The target is a bacterial Cupin 2 conserved barrel domain-containing protein: MTYIDPVQASPANYQTLMENEHVRVLGMTLKAGEKDQPHSHPSETVYFVKGAKVKIHMPNGEAMDADIPDGHIMWHEEWTHQVENVGSNDLYAIIVENKSAAS

The starting design is an 88-residue minibinder: MSSFSFSFNLDDPESLKAFEKLIEAAEKLLEAQAKGEEDFFENFDFSDSDEDIKQLIKQMANFSTEALKVLKALFAVAREEAKKRSKS

This is the structural model for those sequences.
Amino acid sequence: MTYIDPVQASPANYQTLMENEHVRVLGMTLKAGEKDQPHSHPSETVYFVKGAKVKIHMPNGEAMDADIPDGHIMWHEEWTHQVENVGSNDLYAIIVENKSAAS
Amino acid sequence: MSSFSFSFNLDDPESLKAFEKLIEAAEKLLEAQAKGEEDFFENFDFSDSDEDIKQLIKQMANFSTEALKVLKALFAVAREEAKKRSKS
Repeated sequence: MTYIDPVQASPANYQTLMENEHVRVLGMTLKAGEKDQPHSHPSETVYFVKGAKVKIHMPNGEAMDADIPDGHIMWHEEWTHQVENVGSNDLYAIIVENKSAAS
Repeated sequence: MSSFSFSFNLDDPESLKAFEKLIEAAEKLLEAQAKGEEDFFENFDFSDSDEDIKQLIKQMANFSTEALKVLKALFAVAREEAKKRSKS
């Protein structure tokens, strides 16, 4: 599966807030009813400042539903997905990508 | 399973304690990484931590120094947001 950078694939939804050799911090915005473009993250920790009801689409055609509250924290290893806001609330999250997994 | 998640009740004093524990863990891991020490978990007090919080702290031991610094700052922001909501 090809690694797809979120800032390049979905620039309306992902903004780089800080980046160096080892870490990148993104601001993620996904308005009610909006779907971003498919994209990848390395190992990531996500803090949802504003939560929303989402459907997360996976490359194999599977989807996961989540009702994400404000203040929710998630950790995930490297993955590729597409996020759909299926609720009535705008989503805003801070994403911390750990770029130094290789060594 | 390669993921986990948890939610904080932002207007709950127990959530403030959780963020303070996560900040403490990041600080101690950064100190351990700077000294090349690997006995962090033997000396860390998990006694009042939820299982998902324990699992995040265990994953943090595998994070880069730069990721830990950013996570510490993020947890501090989350703590301040929780304080703000607990007063309203």

The site lies mostly on β-strands. The binder's first strand pairs with the target edge around Ile73 and Trp75, while its third helix covers target Val23, Thr45, Tyr47, Ile94 and Val96. All structures and binding outcomes here are computed predictions, not measurements. Substitutions always refer to the binder, and each variant is built on and compared with the incumbent, the best design so far.

## Variant 1

Problem: Binder Leu74 rests against target Tyr47 and Ile94. Would dropping p.Leu74Val from the panel mean missing a better binder?

Solution: No, predicted binding is about the same, and the incumbent stays. Valine keeps only the contact with target Tyr47, suggesting that reaching Ile94 is dispensable.

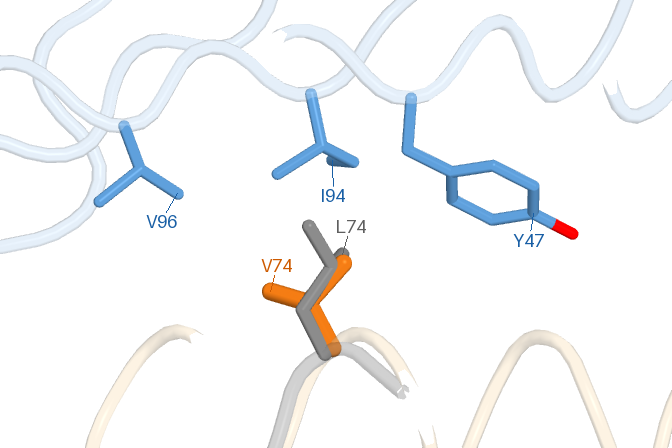
The p.Leu74Val site, with the old side chain gray, the new one orange, and target Tyr47, Ile94 and Val96 blue. Throughout, dashed lines are the polar contacts of just the one model drawn; the text follows the consensus of the predictions, so the two can differ.

## Variant 2

Problem: Binder Phe4 touches and pairs backbones with target Trp75, while binder Ala78 meets target Tyr47. Is p.Phe4Val + p.Ala78Gly worth synthesizing for tighter binding?

Solution: No, it is predicted to bind worse. No reliable pose emerges, but both substitutions remove nonpolar surface, and glycine may loosen the helix.

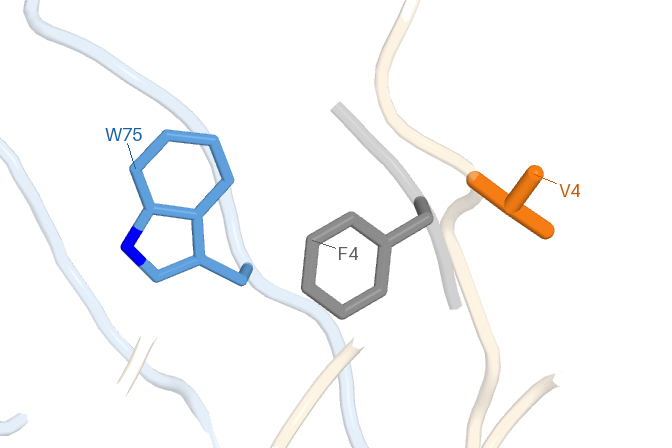
The p.Phe4Val site beside target Trp75, with the variant laid onto the earlier pose.

## Variant 3

Problem: Binder Phe6 makes backbone hydrogen bonds with target His72 and Ile73 and leans on the latter. Does p.Phe6Leu cost any binding?

Solution: No, predicted binding improves greatly, making this the incumbent. The pose shifts: binder Leu6 now pairs with target Trp75, and binder Phe4 with target Glu77. The strand has slid by two residues, so leucine may help by favoring a better alignment.

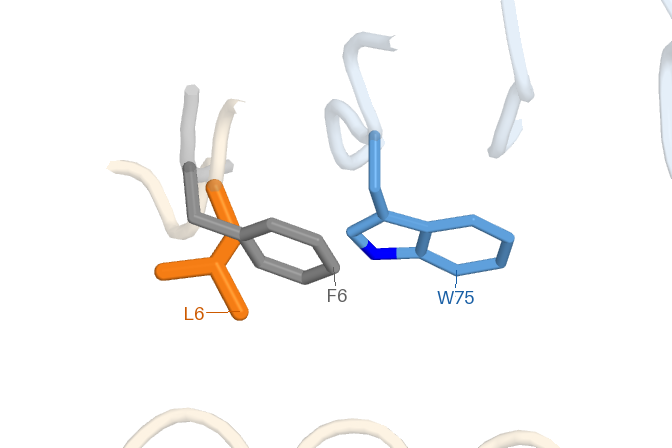
The p.Phe6Leu site beside target Trp75, with the old binder laid onto the new pose.

## Variant 4

Problem: Binder Gln59 touches and hydrogen-bonds to target Trp75, and binder Ala78 sits against target Tyr47 and Ile73. What does p.Gln59Arg + p.Ala78Leu do to affinity?

Solution: It sharply reduces predicted affinity, leaving no dependable pose. Leucine may overfill alanine's space, though arginine could also be responsible.

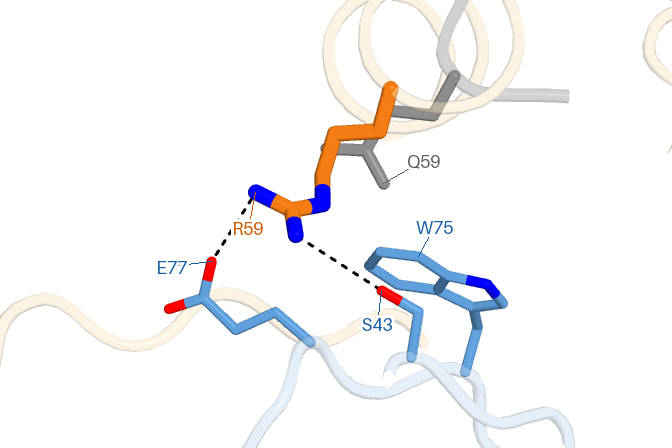
The p.Gln59Arg site with target Ser43, Trp75 and Glu77.

## Variant 5

Problem: Binder Gln59 contacts target Trp75, while binder Ala67 only grazes target Val23 and Asn98. Does p.Gln59Lys + p.Ala67Tyr help or hurt?

Solution: It helps predicted binding, and both substitutions enter the incumbent. Tyrosine spreads across target Val23, Trp75 and Val96 through Asn98, hydrogen-bonding to Thr45 and the Val96 backbone. Lysine makes only glancing contact, so tyrosine's filling of space is the likelier, though unisolated, cause.

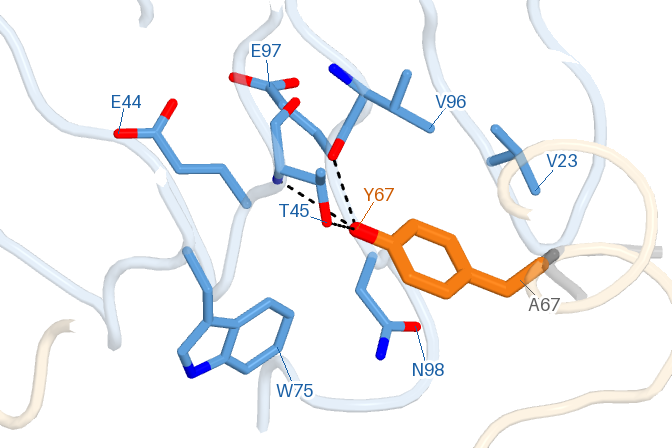
The p.Ala67Tyr site with target Val23, Thr45, Trp75, Val96 and Asn98.

## Variant 6

Problem: Binder Phe8 lies on target Ile73 and makes backbone hydrogen bonds with it and His72; binder Glu66 touches target His22. True or false: p.Phe8Asn + p.Glu66Ser strengthens binding.

Solution: False; modelled binding gets much weaker. The pose shifts, and asparagine merely brushes target Asp70 and His72. Serine retains the contact with target His22, which points to a lost strand anchor at binder position 8.

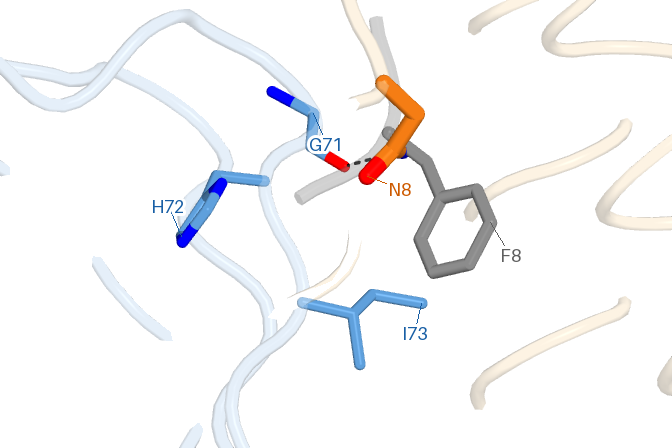
The p.Phe8Asn site near target Gly71, His72 and Ile73, with the old binder laid onto the new pose.

## Variant 7

Problem: Binder Tyr67 covers the patch around target Val96. Binder Leu74 contacts target Tyr47, which binder Glu81 scarcely reaches. Would skipping p.Tyr67Glu + p.Leu74Ile + p.Glu81Asp mean missing a better binder?

Solution: No, skip it; predicted binding declines steeply. There is no trustworthy pose to inspect, but a charge on that largely nonpolar patch is a plausible liability.

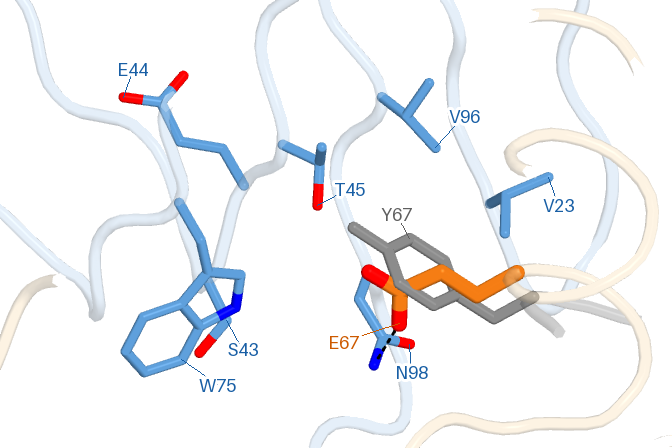
The p.Tyr67Glu site with target Val23, Thr45, Trp75 and Val96.

## Variant 8

Problem: Binder Phe4 touches target Trp75 and Glu77, and binder Ser5 touches target His76. If tighter binding is the goal, is p.Phe4Arg + p.Ser5Asn worth making?

Solution: Probably not; computed binding looks unchanged. Arginine keeps the backbone pairing with target Glu77 and adds a hydrogen bond to the target Glu78 backbone, while asparagine still meets His76. The backbone may matter more here than the ring.

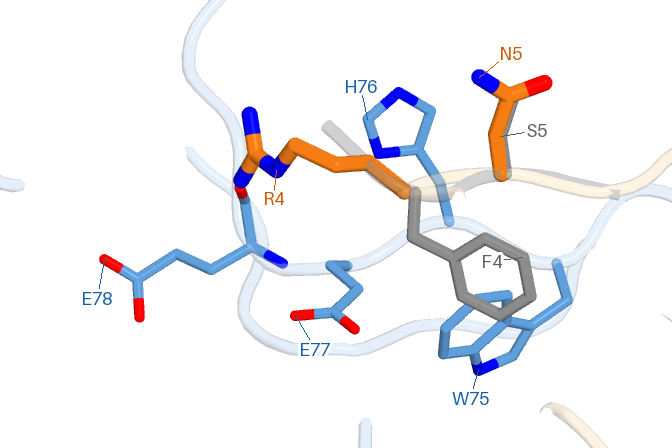
The p.Phe4Arg + p.Ser5Asn sites along target Trp75 through Glu78.

## Variant 9

Problem: Binder Leu6, Phe19 and Leu74 contact target Trp75, Ile73 and Tyr47, respectively. Does p.Leu6Phe + p.Phe19Leu + p.Leu74Lys cost us anything?

Solution: Yes, much of the predicted binding is lost, and the pose is uncertain. Reversing the helpful substitution at binder position 6 and placing lysine on a nonpolar surface are both suspects.

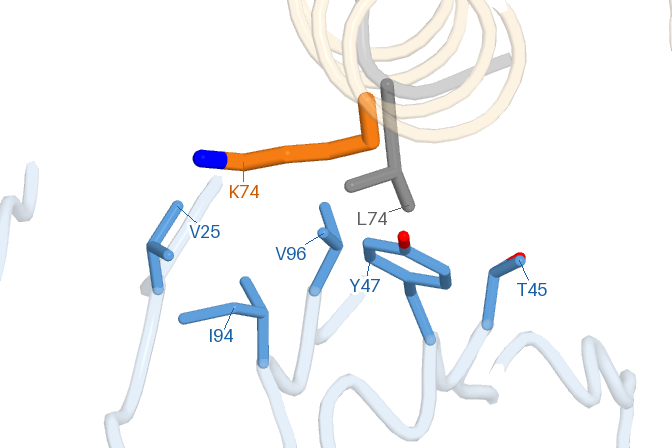
The p.Leu74Lys site with target Tyr47, Ile94 and Val96.

## Variant 10

Problem: Binder Phe4 and Ser5 run along target Trp75 through Glu77; binder Lys87 has no lasting target contact. What does p.Phe4Arg + p.Ser5Asn + p.Lys87Ala do to affinity?

Solution: It leaves predicted affinity about where it was. Contacts with target His76 and Glu77 persist, and alanine, like lysine, stays off the interface, probably explaining its lack of effect.

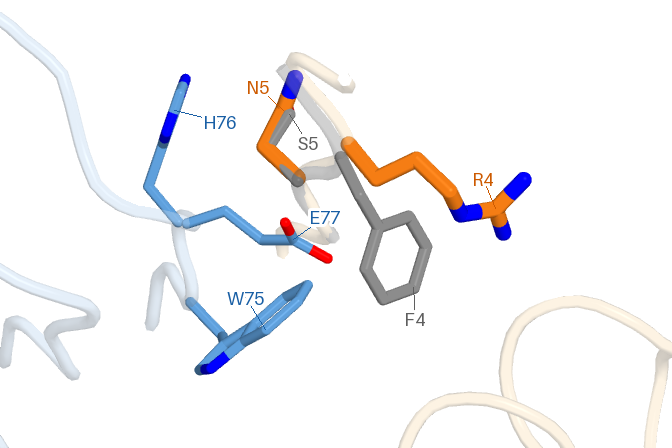
The p.Phe4Arg + p.Ser5Asn sites with target Trp75, His76 and Glu77.

## Variant 11

Problem: Binder Leu6 pairs with target Trp75, and binder Tyr67 hydrogen-bonds to target Thr45 and Val96. Does p.Leu6Val + p.Tyr67Glu help or hurt?

Solution: It hurts predicted binding badly. Valine preserves the backbone pairing, but glutamate turns toward target Asn98 and Ser100. Its hydrogen bonds to the latter apparently cannot repay leaving the nonpolar patch, although valine may share the blame.

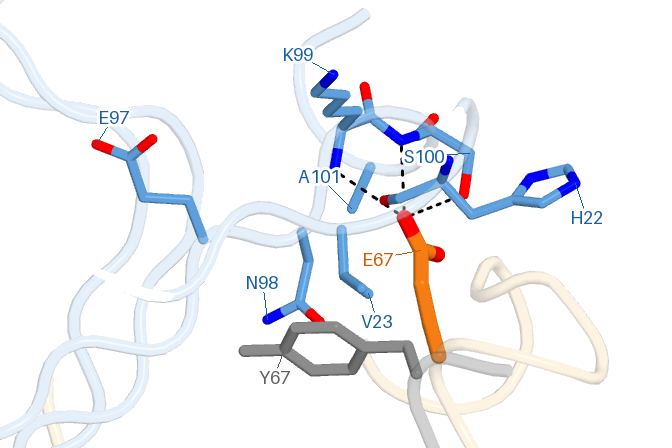
The p.Tyr67Glu site with target Val23, Asn98 and Ser100.

## Variant 12

Problem: Binder Leu74 leans on target Tyr47. True or false: p.Leu74Phe strengthens binding.

Solution: False; predicted binding is far weaker. The ring touches target Thr45, Tyr47, Ile94 and Val96, but neighboring binder Phe75 loses contact with Thr45. Touching more need not mean fitting better, and the bulk probably disturbs the helix's seating.

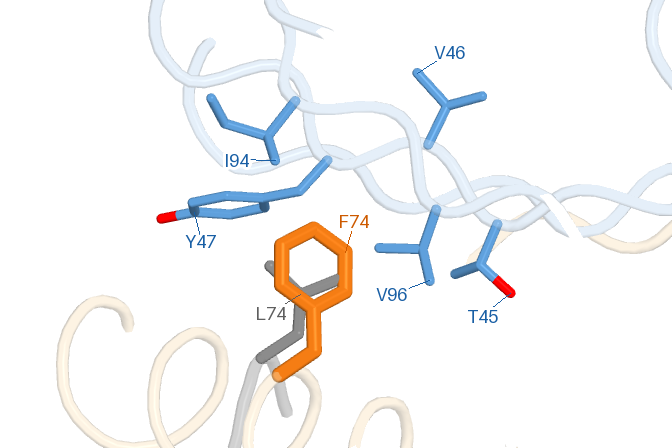
The p.Leu74Phe site with target Thr45, Tyr47, Ile94 and Val96.

## Variant 13

Problem: Binder Phe4 meets target Trp75 and Glu77, while binder Phe41 lacks a consistent target partner. Would omitting p.Phe4Arg + p.Phe41Asp mean overlooking a better binder?

Solution: No, it is expected to bind about equally. Arginine preserves the old contacts and aspartate stays outside the interface, which likely explains the tie.

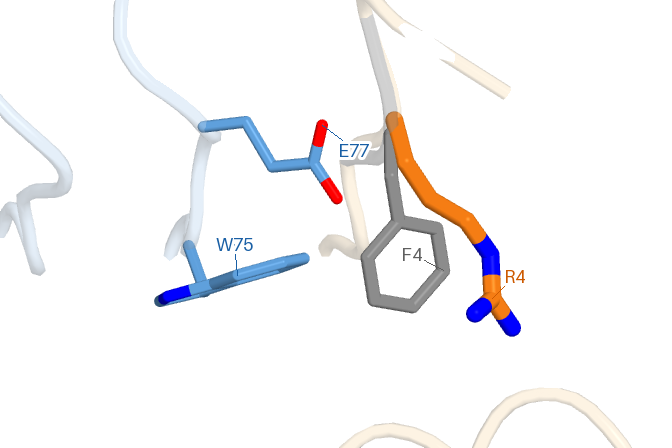
The p.Phe4Arg site with target Trp75 and Glu77.

## Variant 14

Problem: Binder Phe4 touches target Trp75 and Glu77, binder Asn9 skims target His72, and binder Ala78 meets target Tyr47 and Ile73. Is p.Phe4Trp + p.Asn9His + p.Ala78Tyr worth synthesizing?

Solution: No, it is predicted to bind far worse. All three keep their partners, and histidine hydrogen-bonds to target His72, but binder Ser7 and Phe8 lose contacts with that residue. Added bulk may displace the strand, though the contacts identify no single culprit.

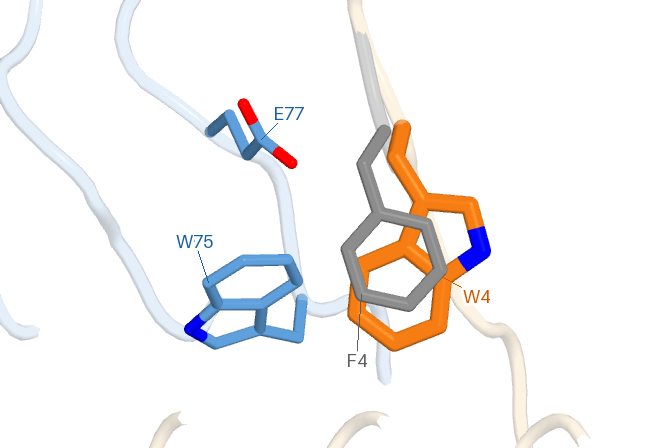
The p.Phe4Trp site with target Trp75 and Glu77.

## Variant 15

Problem: Binder Asn9 grazes target His72, and binder Tyr67 hydrogen-bonds to target Thr45 and Val96. Does p.Asn9Asp + p.Tyr67Phe carry a cost in binding?

Solution: Yes, a large predicted one. Phenylalanine keeps the ring's packing but loses its hydrogen bonds, suggesting that the hydroxyl matters. Aspartate, lightly touching target Pro69 and His72, adds a charge that could also hurt.

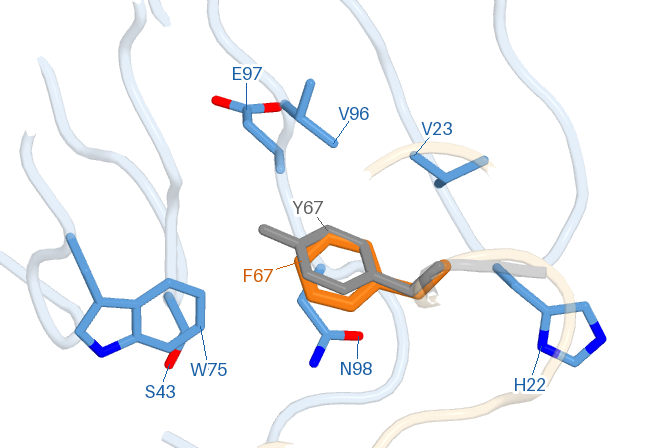
The p.Tyr67Phe site with target Val23, Trp75, Val96 and Asn98.

## Variant 16

Problem: Binder Ser3 brushes target His76, binder Phe4 touches target Trp75 and Glu77, and binder Tyr67 covers the patch around target Val96. What does p.Ser3Leu + p.Phe4Arg + p.Tyr67Thr do to affinity?

Solution: It raises predicted affinity, giving a new incumbent. Leucine settles on target Trp75, arginine forms a salt bridge with target Glu77, and threonine touches target Val23 and hydrogen-bonds to Asn98. Binder Phe63 and Ser64 also engage target Asn98. Together these contacts may outweigh tyrosine's, but no substitution can be credited alone.

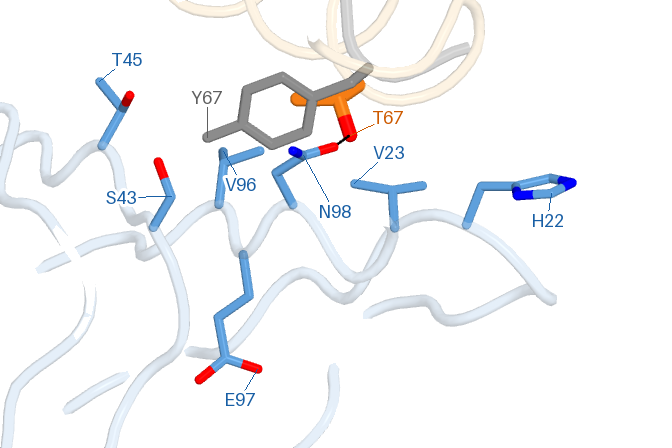
The p.Tyr67Thr site with target Val23, Thr45, Val96 and Asn98.

## Variant 17

Problem: Binder Arg4 holds target Glu77 through backbone pairing and a salt bridge. Does p.Arg4Leu help or hurt?

Solution: Neither, by prediction, so arginine stays. Leucine keeps the pairing and adds a backbone hydrogen bond to target His76. Binder Lys59 takes over the salt bridge, perhaps compensating.

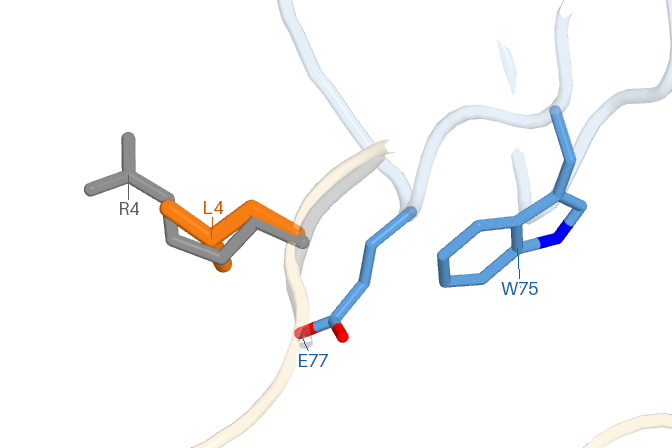
The p.Arg4Leu site with target Trp75 and Glu77.

## What the target wants

The best design carries p.Ser3Leu + p.Phe4Arg + p.Phe6Leu + p.Gln59Lys + p.Ala67Thr and is predicted to bind far better than the start: MSLRSLSFNLDDPESLKAFEKLIEAAEKLLEAQAKGEEDFFENFDFSDSDEDIKQLIKKMANFSTETLKVLKALFAVAREEAKKRSKS

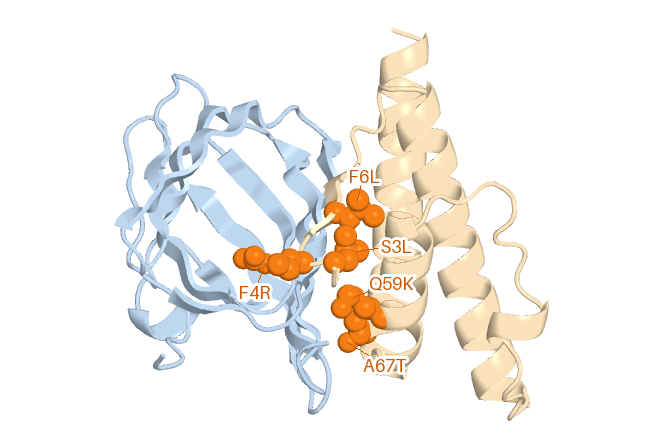
The final complex, with the target pale blue, the binder pale orange, and side chains that differ from the start as orange spheres.

The predictions favor a binder strand whose positions 4, 6 and 8 pair with target Glu77, Trp75 and Ile73. Leucine at 6 is the one isolated gain, phenylalanine at 8 looks worth keeping, and position 4 accepts phenylalanine, arginine or leucine. Binder Leu3, Leu56 and Lys59 cover target Trp75.

On the binder's third helix, they favor a modest aliphatic residue at 74, leucine or valine, and disfavor phenylalanine there. Evidence from combined substitutions also points to alanine at 78 and a neutral, hydroxyl-bearing residue at 67, threonine or tyrosine. With the same caution, it argues against glutamate or phenylalanine at 67, lysine at 74, asparagine at 8, and glycine or bulky side chains at 78.